Target, a DUF971 domain-containing protein from Endozoicomonadaceae: MNRRIPTALNVHKISKELSLQYSSDESYKLKAEYLRVLSPSAEVRGHGNPVLQIGKLNIGIIEVEVIGCYAIQISFDDGHDSGIYSWDYLYDLCLNHDTHWDNYIQKIHEAGASRDPAISTVRFL

Starting binder, a 124-residue nanobody (VHH): EVQLVESGGGLVQPGGSLRLSCAASGRTSGFNPMGWYRQAPGKGRELVAGISWSGDNTGYADSVKGRFTISRDNAKNTLYLQMNSLRPEDTAVYYCAFMRFIRSGGRIEITIYWGQGTLVTVSS

Modelled complex:
């Protein structure tokens, strides 16, 4: 039995989360921002040169679609819908949340960037 | 209920080819994705390839891209895996997967049905 496939997914539009249930005793909630900034899309991965995602603090999830027995596609309210999250990637995002998040926050600090969309839209010329 | 019967496994030399089939029967009406997973001795079960009902979306493990092709024939309720340029590390039991899901509001419930598996051995 492949234990890395969820038995249920639940989109929480008000709290801006995705819930993943793997068994009666194993479930997770992931913030939409977390999923958005770690999207596996080609746009975010930059063809091997990852693009730091900024200004996504208030991102919500519009919809989730199951893709081909191997993944989900998540549509976000900023129009981003090109990320295909494999079952293994989703489970990695669940198990290693704190590591992934800390790495992202470190990159935000190193870049002098912000998660706040009001601040992140200001550019210095 | 869904029953899945895999066939086409066997012993093959490196560089050879095999074609796996999975016949689905029972409650198979709907737009259900299918896929192939494999389990090598002492390892966990891993995705090999997946396909949407329409065939428009396919996904492959990096280790098999360019060598394996997933396809389906919805009139026969049959899933296929064409395996070319086989390597010893492709040795595994290959399982057919059939996915059913039920959407209710923001909730998606997922049930996956598994076949009993077919053994593929790649050895000189």
């Amino acid at each position: 039995m492949n234990r890395r496939i969820p038995t249920a997914l639940n989109v929480h539009k008000i709290s801006k989360e995705l819930s993943l249930q793997y068994s009666s005793d194993e479930s997770y909630k992931l913030k939409a921002e977390y999923l958005r900034v770690l999207s596996p899309s080609a746009e975010v991965r930059g063809h091997g040169n990852p693009v730091l995602q900024i200004g996504k603090l208030n991102i919500g999830i519009i919809e989730v679609e199951v893709i081909g027995c191997y993944a989900i596609q998540i549509s976000f309210d900023d129009g981003h819908d090109s990320g295909i999250y494999s079952w293994d990637y989703l489970y990695d995002l669940c198990l290693n949340h704190d590591t992934h998040w800390d790495n992202y926050i470190q990159k935000i600090h190193e870049a002098g960037a912000s998660r706040d969309p009001a601040i992140s839209t200001v550019r210095f010329l | 209920e869904v029953q899945l019967v895999e066939s086409g496994g066997g012993l093959v030399q490196p560089g050879g080819s095999l074609r796996l089939s999975c016949a689905a029967s029972g409650r198979t009406s709907g737009f259900n994705p299918m896929g192939w997973y494999r389990q090598a001795p002492g390892k966990g079960r891993e995705l090999v390839a997946g396909i949407s009902w329409s065939g428009d979306n396919t996904g492959y493990a990096d280790s098999v891209k360019g060598r394996f092709t997933i396809s389906r024939d919805n009139a026969k309720n049959t899933l296929y895996l064409q395996m070319n340029s086989l390597r010893p590390e492709d040795t595994a039991v290959y399982y057919c997967a059939f996915m059913r899901f039920i959407r209710s509001g923001g909730r998606i419930e997922i049930t996956i049905y598994w076949g009993q598996g077919t053994l593929v051995t790649v050895s000189s």

The site comprises the target's N-terminal segment and strand T7 to V11, a second strand from E63 to V66, the turn through G68 and C69 to Y70, and the helical residue W87. Numbering is sequential along each chain and follows no antibody scheme.

In the binder's CDR3, G106, I108 and I110 form backbone hydrogen bonds with target V11, L9 and T7, respectively. In its framework, Y37 hydrogen-bonds to the backbone of target C69, and L47 rests against target Y70.

All structures and outcomes here come from computation rather than measurement. Each variant is made from and compared with the reference, the best design so far, which is initially the starting binder.

## Variant 1: I110K

Binder I110 lies against target T7 and L9. The I110K variant is predicted to engage the target far less strongly than the reference and is not kept. Lysine retains the backbone bond to T7 but loses L9, the binder shifts, and its Y37 no longer bonds to target C69. A charged side chain probably suits this nonpolar surface poorly.

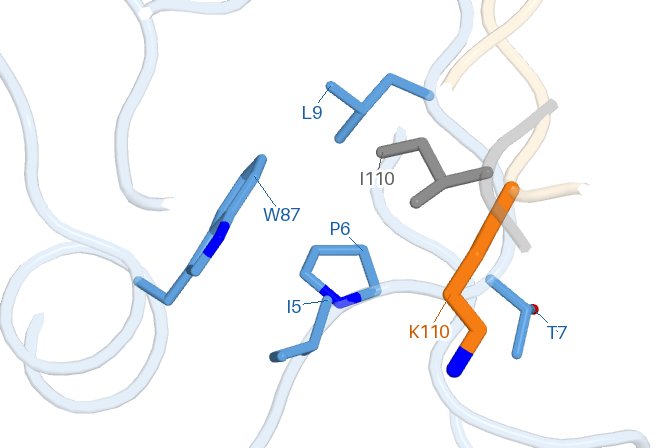
I110K, with the old side chain in gray, the new one in orange, and target residues including T7, L9 and W87 in blue. Only one of the repeated predictions is pictured each time, with dashes for its possible hydrogen bonds; only those that persist from model to model count as bonds in the text.

## Variant 2: G106N and I112Q

Binder G106 meets target V11 through its backbone alone, and I112 touches target I5. The complex with G106N and I112Q is predicted to bind more tightly, and this variant becomes the reference. N106 adds packing against V11, while Q112 keeps I5, contacts target N2 and hydrogen-bonds to its backbone. These gains appear to outweigh lost CDR2 contacts with target I67 and G68, although neither mutation can be credited alone.

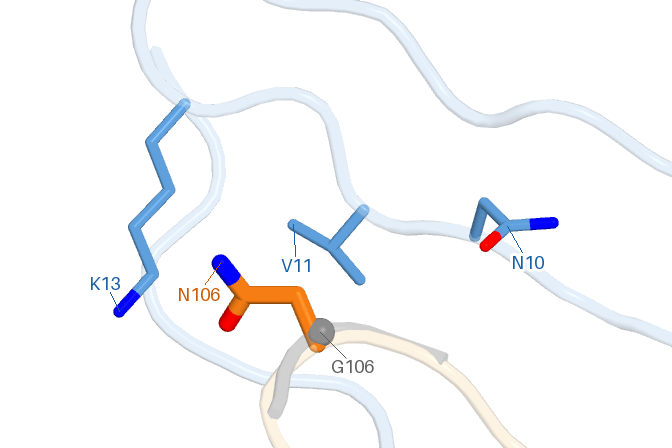
G106N beside target N10, V11 and K13.

## Variant 3: T58I and N106F

Binder T58 grazes target Y70, and N106 sits against target V11. Together, T58I and N106F likely leave modelled complex formation about unchanged, so the reference stays. I58 remains peripheral, and F106 keeps the backbone bond while reaching target K13. The extra contact brings no evident advantage.

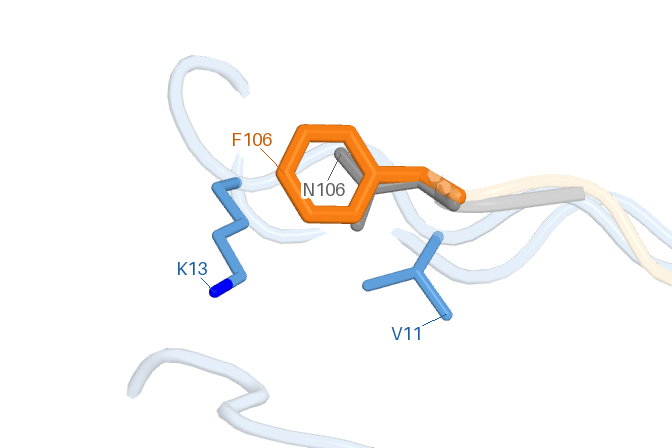
N106F with target V11 and K13.

## Variant 4: M99V and Q112M

Binder M99 spans target I5 and C69, while Q112 contacts target N2 and I5. With M99V and Q112M, the predicted association deteriorates, and both are dropped. The shorter V99 reaches only C69, and M112 keeps only I5. Reduced packing, loss of the glutamine's hydrogen bond, or both may be responsible.

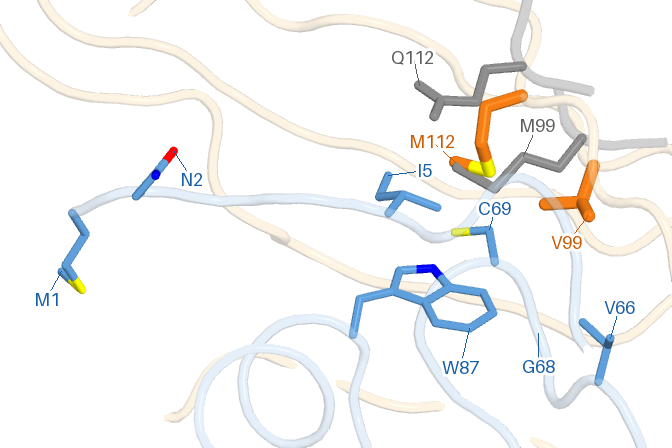
M99V and Q112M among target residues including N2, I5 and C69.

## Variant 5: G35S and I108V

Binder G35 lies just within reach of target C69, and I108 covers target V64 and V66. The form carrying G35S and I108V is predicted to perform far worse than the reference and is discarded. S35 presses against C69, V108 loses both valines, and binder Y37 and L47 lose their respective interactions with target C69 and Y70. Crowding at position 35 and insufficient reach at 108 are both plausible causes.

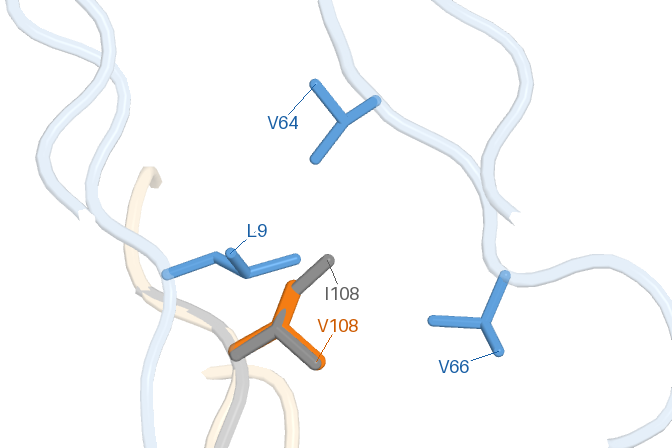
I108V facing target L9, V64 and V66.

## Variant 6: G35L and Q112L

Leucines replace binder G35, near target C69, and Q112, which bonds to target N2. The pair greatly hurts predicted binding and is not retained. L35 contacts C69, and L112 touches N2 without a hydrogen bond. The same binder Y37 and L47 interactions disappear again, suggesting that a side chain at 35 holds the framework away from the target.

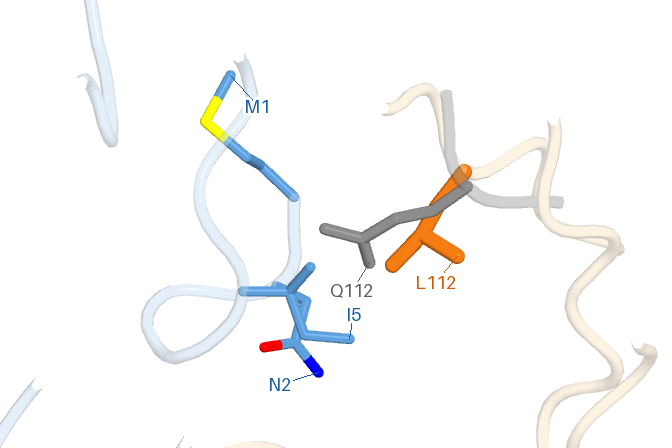
Q112L near target M1, N2 and I5.

## Variant 7: F101Y and Q112L

Binder F101 rests on target V66, and Q112 engages target N2 and I5. The variant with F101Y and Q112L is predicted to engage the target less strongly than the reference, which stands. Y101 keeps V66, whereas L112 retains only I5, and binder W114 also loses target N2. A looser hold on the target's N-terminus may explain the decline.

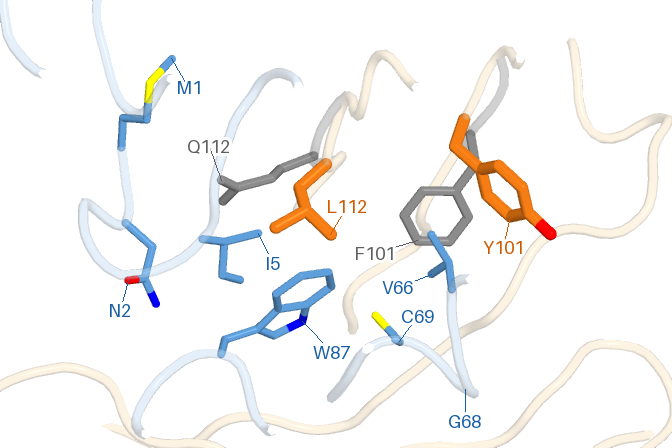
Q112L and F101Y with target residues including N2, I5, V66 and G68.

## Variant 8: F101Y

Binder F101, against target V66, is now mutated alone. The F101Y complex is predicted to bind more tightly, and this variant becomes the reference. Tyrosine preserves the packing and adds a hydrogen bond to the backbone of target G68, the likely source of the gain. Variant 7 lacks that bond and differs in sequence only by Q112L, which implicates the leucine in its decline.

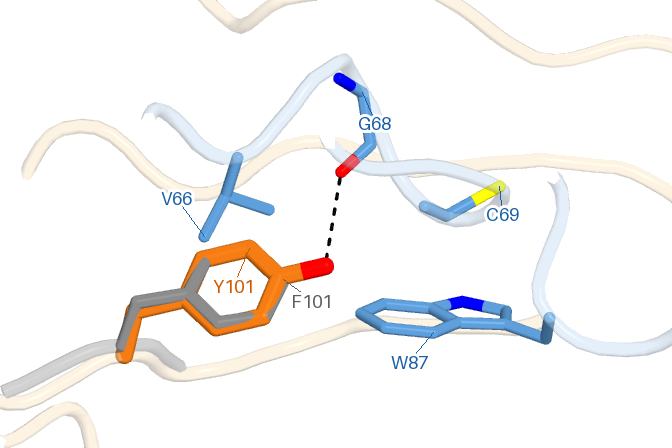
F101Y beside target V66, G68, C69 and W87.

## Variant 9: S52H and R107I

Binder S52 makes no consistent contact, and R107 leans on target N10. S52H and R107I likely leave modelled complex formation unaffected, and neither is adopted. H52 only brushes target G68, and I107 maintains the N10 contact, which apparently needs no positive charge.

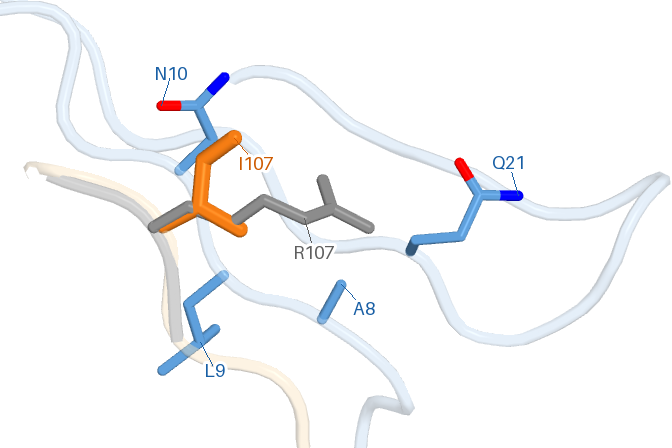
R107I with target A8, L9, N10 and Q21.

## Variant 10: N106H and I110H

Binder N106 pairs with target V11, while I110 in the current reference nestles among target P6, T7, L9 and W87. With N106H and I110H, the predicted association deteriorates sharply, and the reference is unchanged. The binder cannot be placed reliably, so its new contacts are unknown. The I110K result points toward the polar residue at 110, but N106H may contribute.

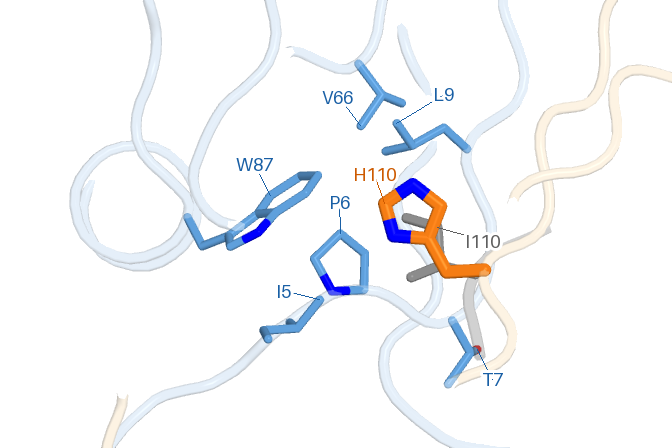
I110H among target residues including P6, T7, L9 and W87.

## Variant 11: I110P

Binder I110 supplies both nonpolar packing and a backbone bond to target T7. I110P is predicted to strongly disfavor complex formation and is discarded. Again, no dependable bound arrangement emerges. Proline lacks an amide hydrogen and restricts the backbone, so it probably disrupts pairing with the target strand.

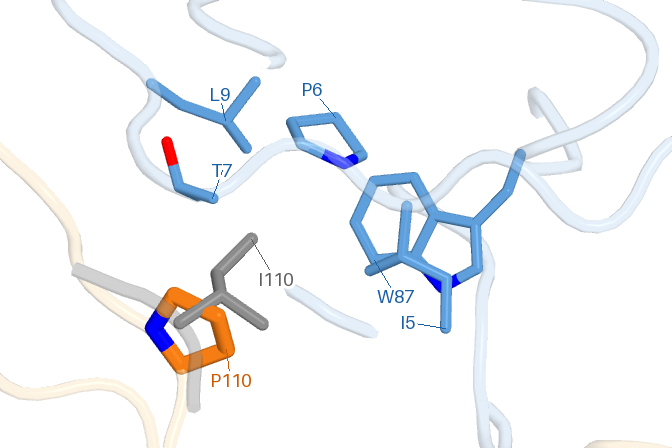
I110P with target I5, P6, T7, L9 and W87.

## Variant 12: P33E

Binder P33, in CDR1, touches target G68. The P33E form is predicted to perform worse than the reference and is not kept. E33 reaches both G68 and target C69, and binder M99 regains target I5, so the contacts do not explain the decline. One possibility is the cost of partly burying an unpaired carboxylate.

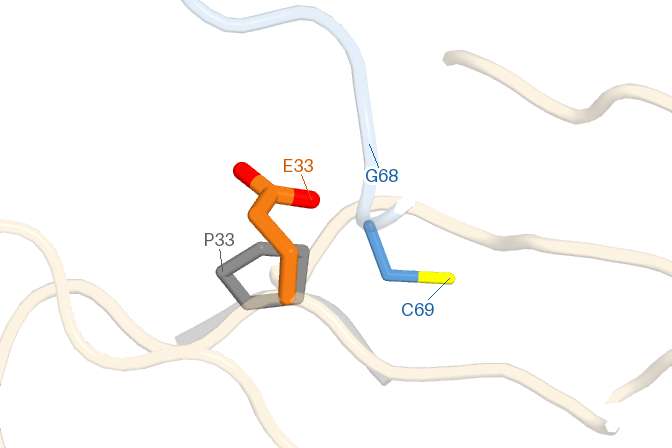
P33E next to target G68 and C69.

## Variant 13: Y101I and I108W

Binder Y101 and I108 both contact target V66, and Y101 also bonds to target G68. Combining Y101I with I108W hurts predicted binding, and both are dropped. I101 cannot make that bond. W108 spreads over target L9, V11 and V64, while binder I110 loses packing against target P6 and T7. Binder R103 trades its bond to the V64 backbone for a salt bridge with target E63. Either the missing hydroxyl or rearrangement around the bulky indole could be responsible.

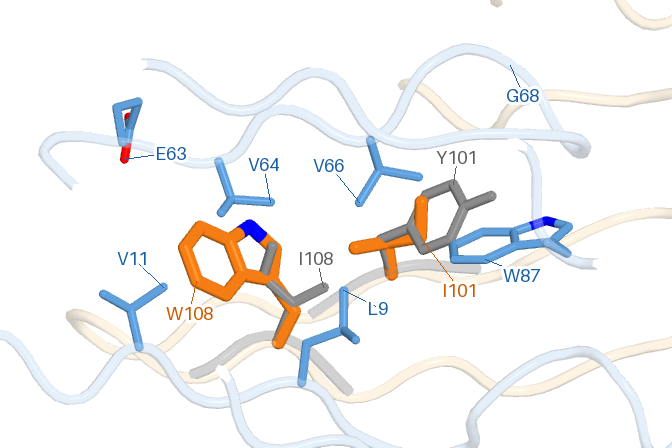
I108W and Y101I with target residues including L9, V11, V64 and V66.

## Variant 14: G35E

Binder G35 makes only marginal contact with target C69. The G35E variant is predicted to engage the target far less strongly than the reference and is set aside. Glutamate gains little contact, and binder Y37 and L47 again lose their interactions with target C69 and Y70. Serine, leucine and glutamate all accompany this loss, suggesting a lack of room regardless of side-chain chemistry.

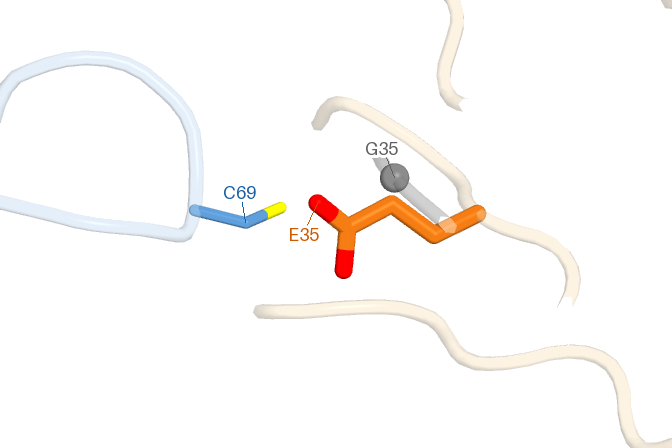
G35E near target C69.

## Variant 15: R107K

Binder R107 lies alongside target N10. The R107K complex is predicted to bind about as tightly as the reference, so arginine stays. Lysine makes the same contact, as does isoleucine in variant 9, consistent with a tolerant position.

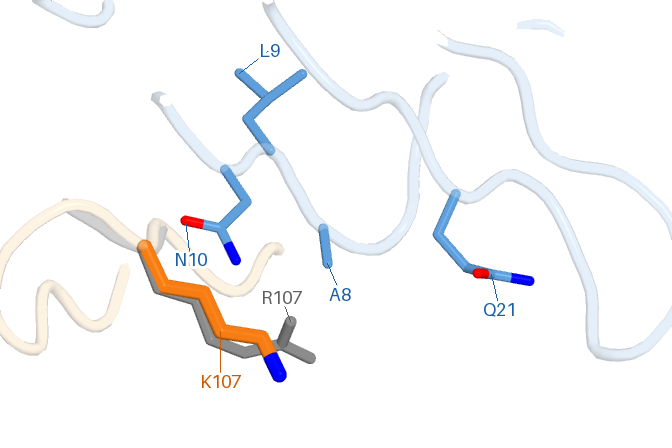
R107K beside target A8, L9, N10 and Q21.

## Variant 16: T58V

Binder T58 skims target Y70. With T58V, the predicted association seems to hold, and the reference is retained. Valine is similar in shape and equally peripheral, so the threonine hydroxyl probably contributes little.

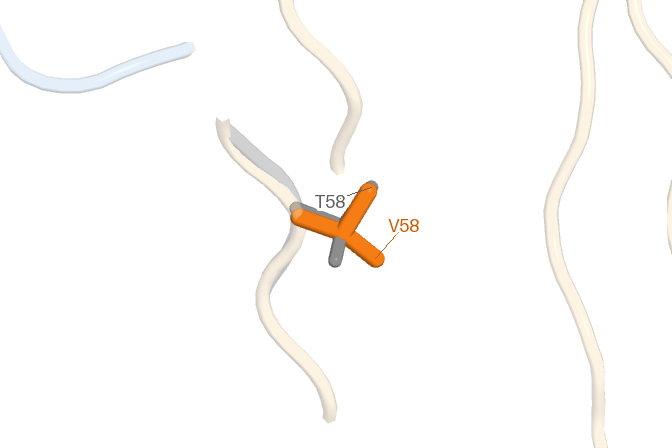
T58V, with no target residue close enough to be drawn.

## Variant 17: G50M and I108L

Binder G50 lightly touches target C69 and Y70, while I108 pairs with target L9 and contacts target V66. G50M with I108L is predicted to perform far worse than the reference and is rejected. M50 lies against target G68, C69 and Y70, and L108 keeps its backbone bond while packing against L9 and V66. These added contacts do not explain the result. Methionine may be too large, or leucine's different branching may fit poorly.

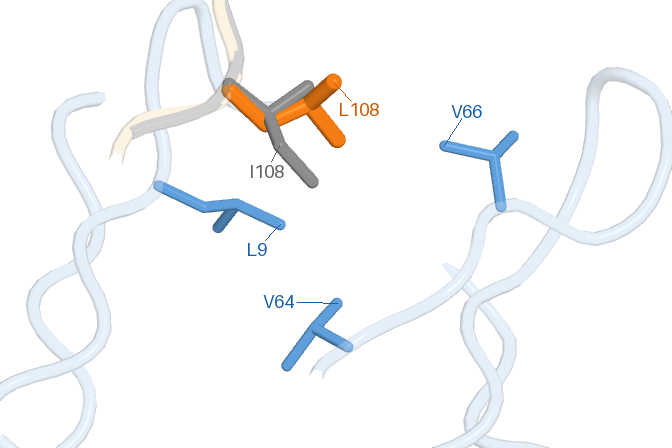
I108L facing target L9, V64 and V66.

## Variant 18: P33A and G50S

Binder P33 rests on target G68, and G50 borders target C69 and Y70. P33A and G50S together help predicted binding, and both are carried forward. A33 contacts G68 and C69, while S50 hydrogen-bonds to the C69 backbone and lies against Y70. Binder M99 and I108 also regain target I5 and V64, respectively. Small side chains seem to suit this turn, although neither mutation is tested alone.

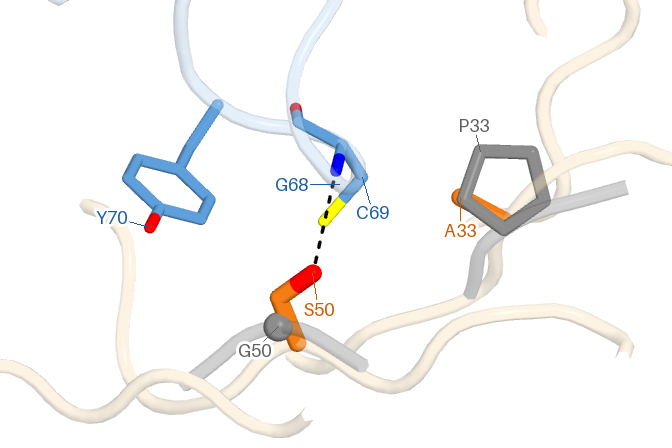
P33A and G50S around target G68, C69 and Y70.

## Final design and target preferences

Variant 18 is the best design overall. It carries P33A, G50S, F101Y, G106N and I112Q, and is predicted to bind far better than the starting binder, with a confidently modelled interface.

Final sequence: EVQLVESGGGLVQPGGSLRLSCAASGRTSGFNAMGWYRQAPGKGRELVASISWSGDNTGYADSVKGRFTISRDNAKNTLYLQMNSLRPEDTAVYYCAFMRYIRSGNRIEITQYWGQGTLVTVSS

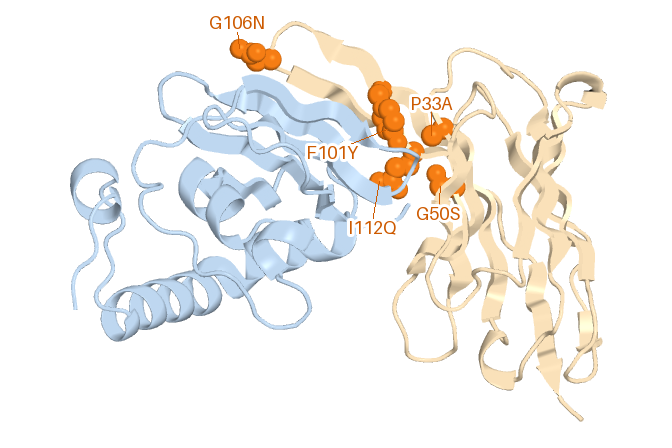
The whole final complex, with the target in pale blue, the binder in pale orange and side chains that differ from the start as orange spheres.

The predictions favor a CDR3 that pairs with the target's T7 to V11 strand through the backbones of binder positions 106, 108 and 110. Isoleucine is the preferred residue among those tried at 108 and 110, covering target V64, V66, L9 and W87, although 108 is never varied alone. Binder M99 adds nonpolar contact with target I5 and C69.

Around this core, the favored binder side chains hydrogen-bond to the target backbone: Y101 to G68, Q112 to N2, and S50 to C69, alongside the unvaried Y37 to C69 and R103 to V64. Near the target's G68 to Y70 turn, small residues fare best, with alanine at binder position 33, serine at 50 and glycine at 35, which appears to let binder Y37 and L47 stay seated. Binder positions 58 and 107 tolerate the substitutions tried, as does 52, and 106 accepts asparagine or phenylalanine.

The predictions argue against a charged residue or proline at binder position 110, a side chain at 35, glutamate at 33 and leucine at 112. Less certainly, because the evidence comes from paired mutations, they also disfavor histidine at 110, methionine at 50 or 112, valine at 99 and isoleucine at 101.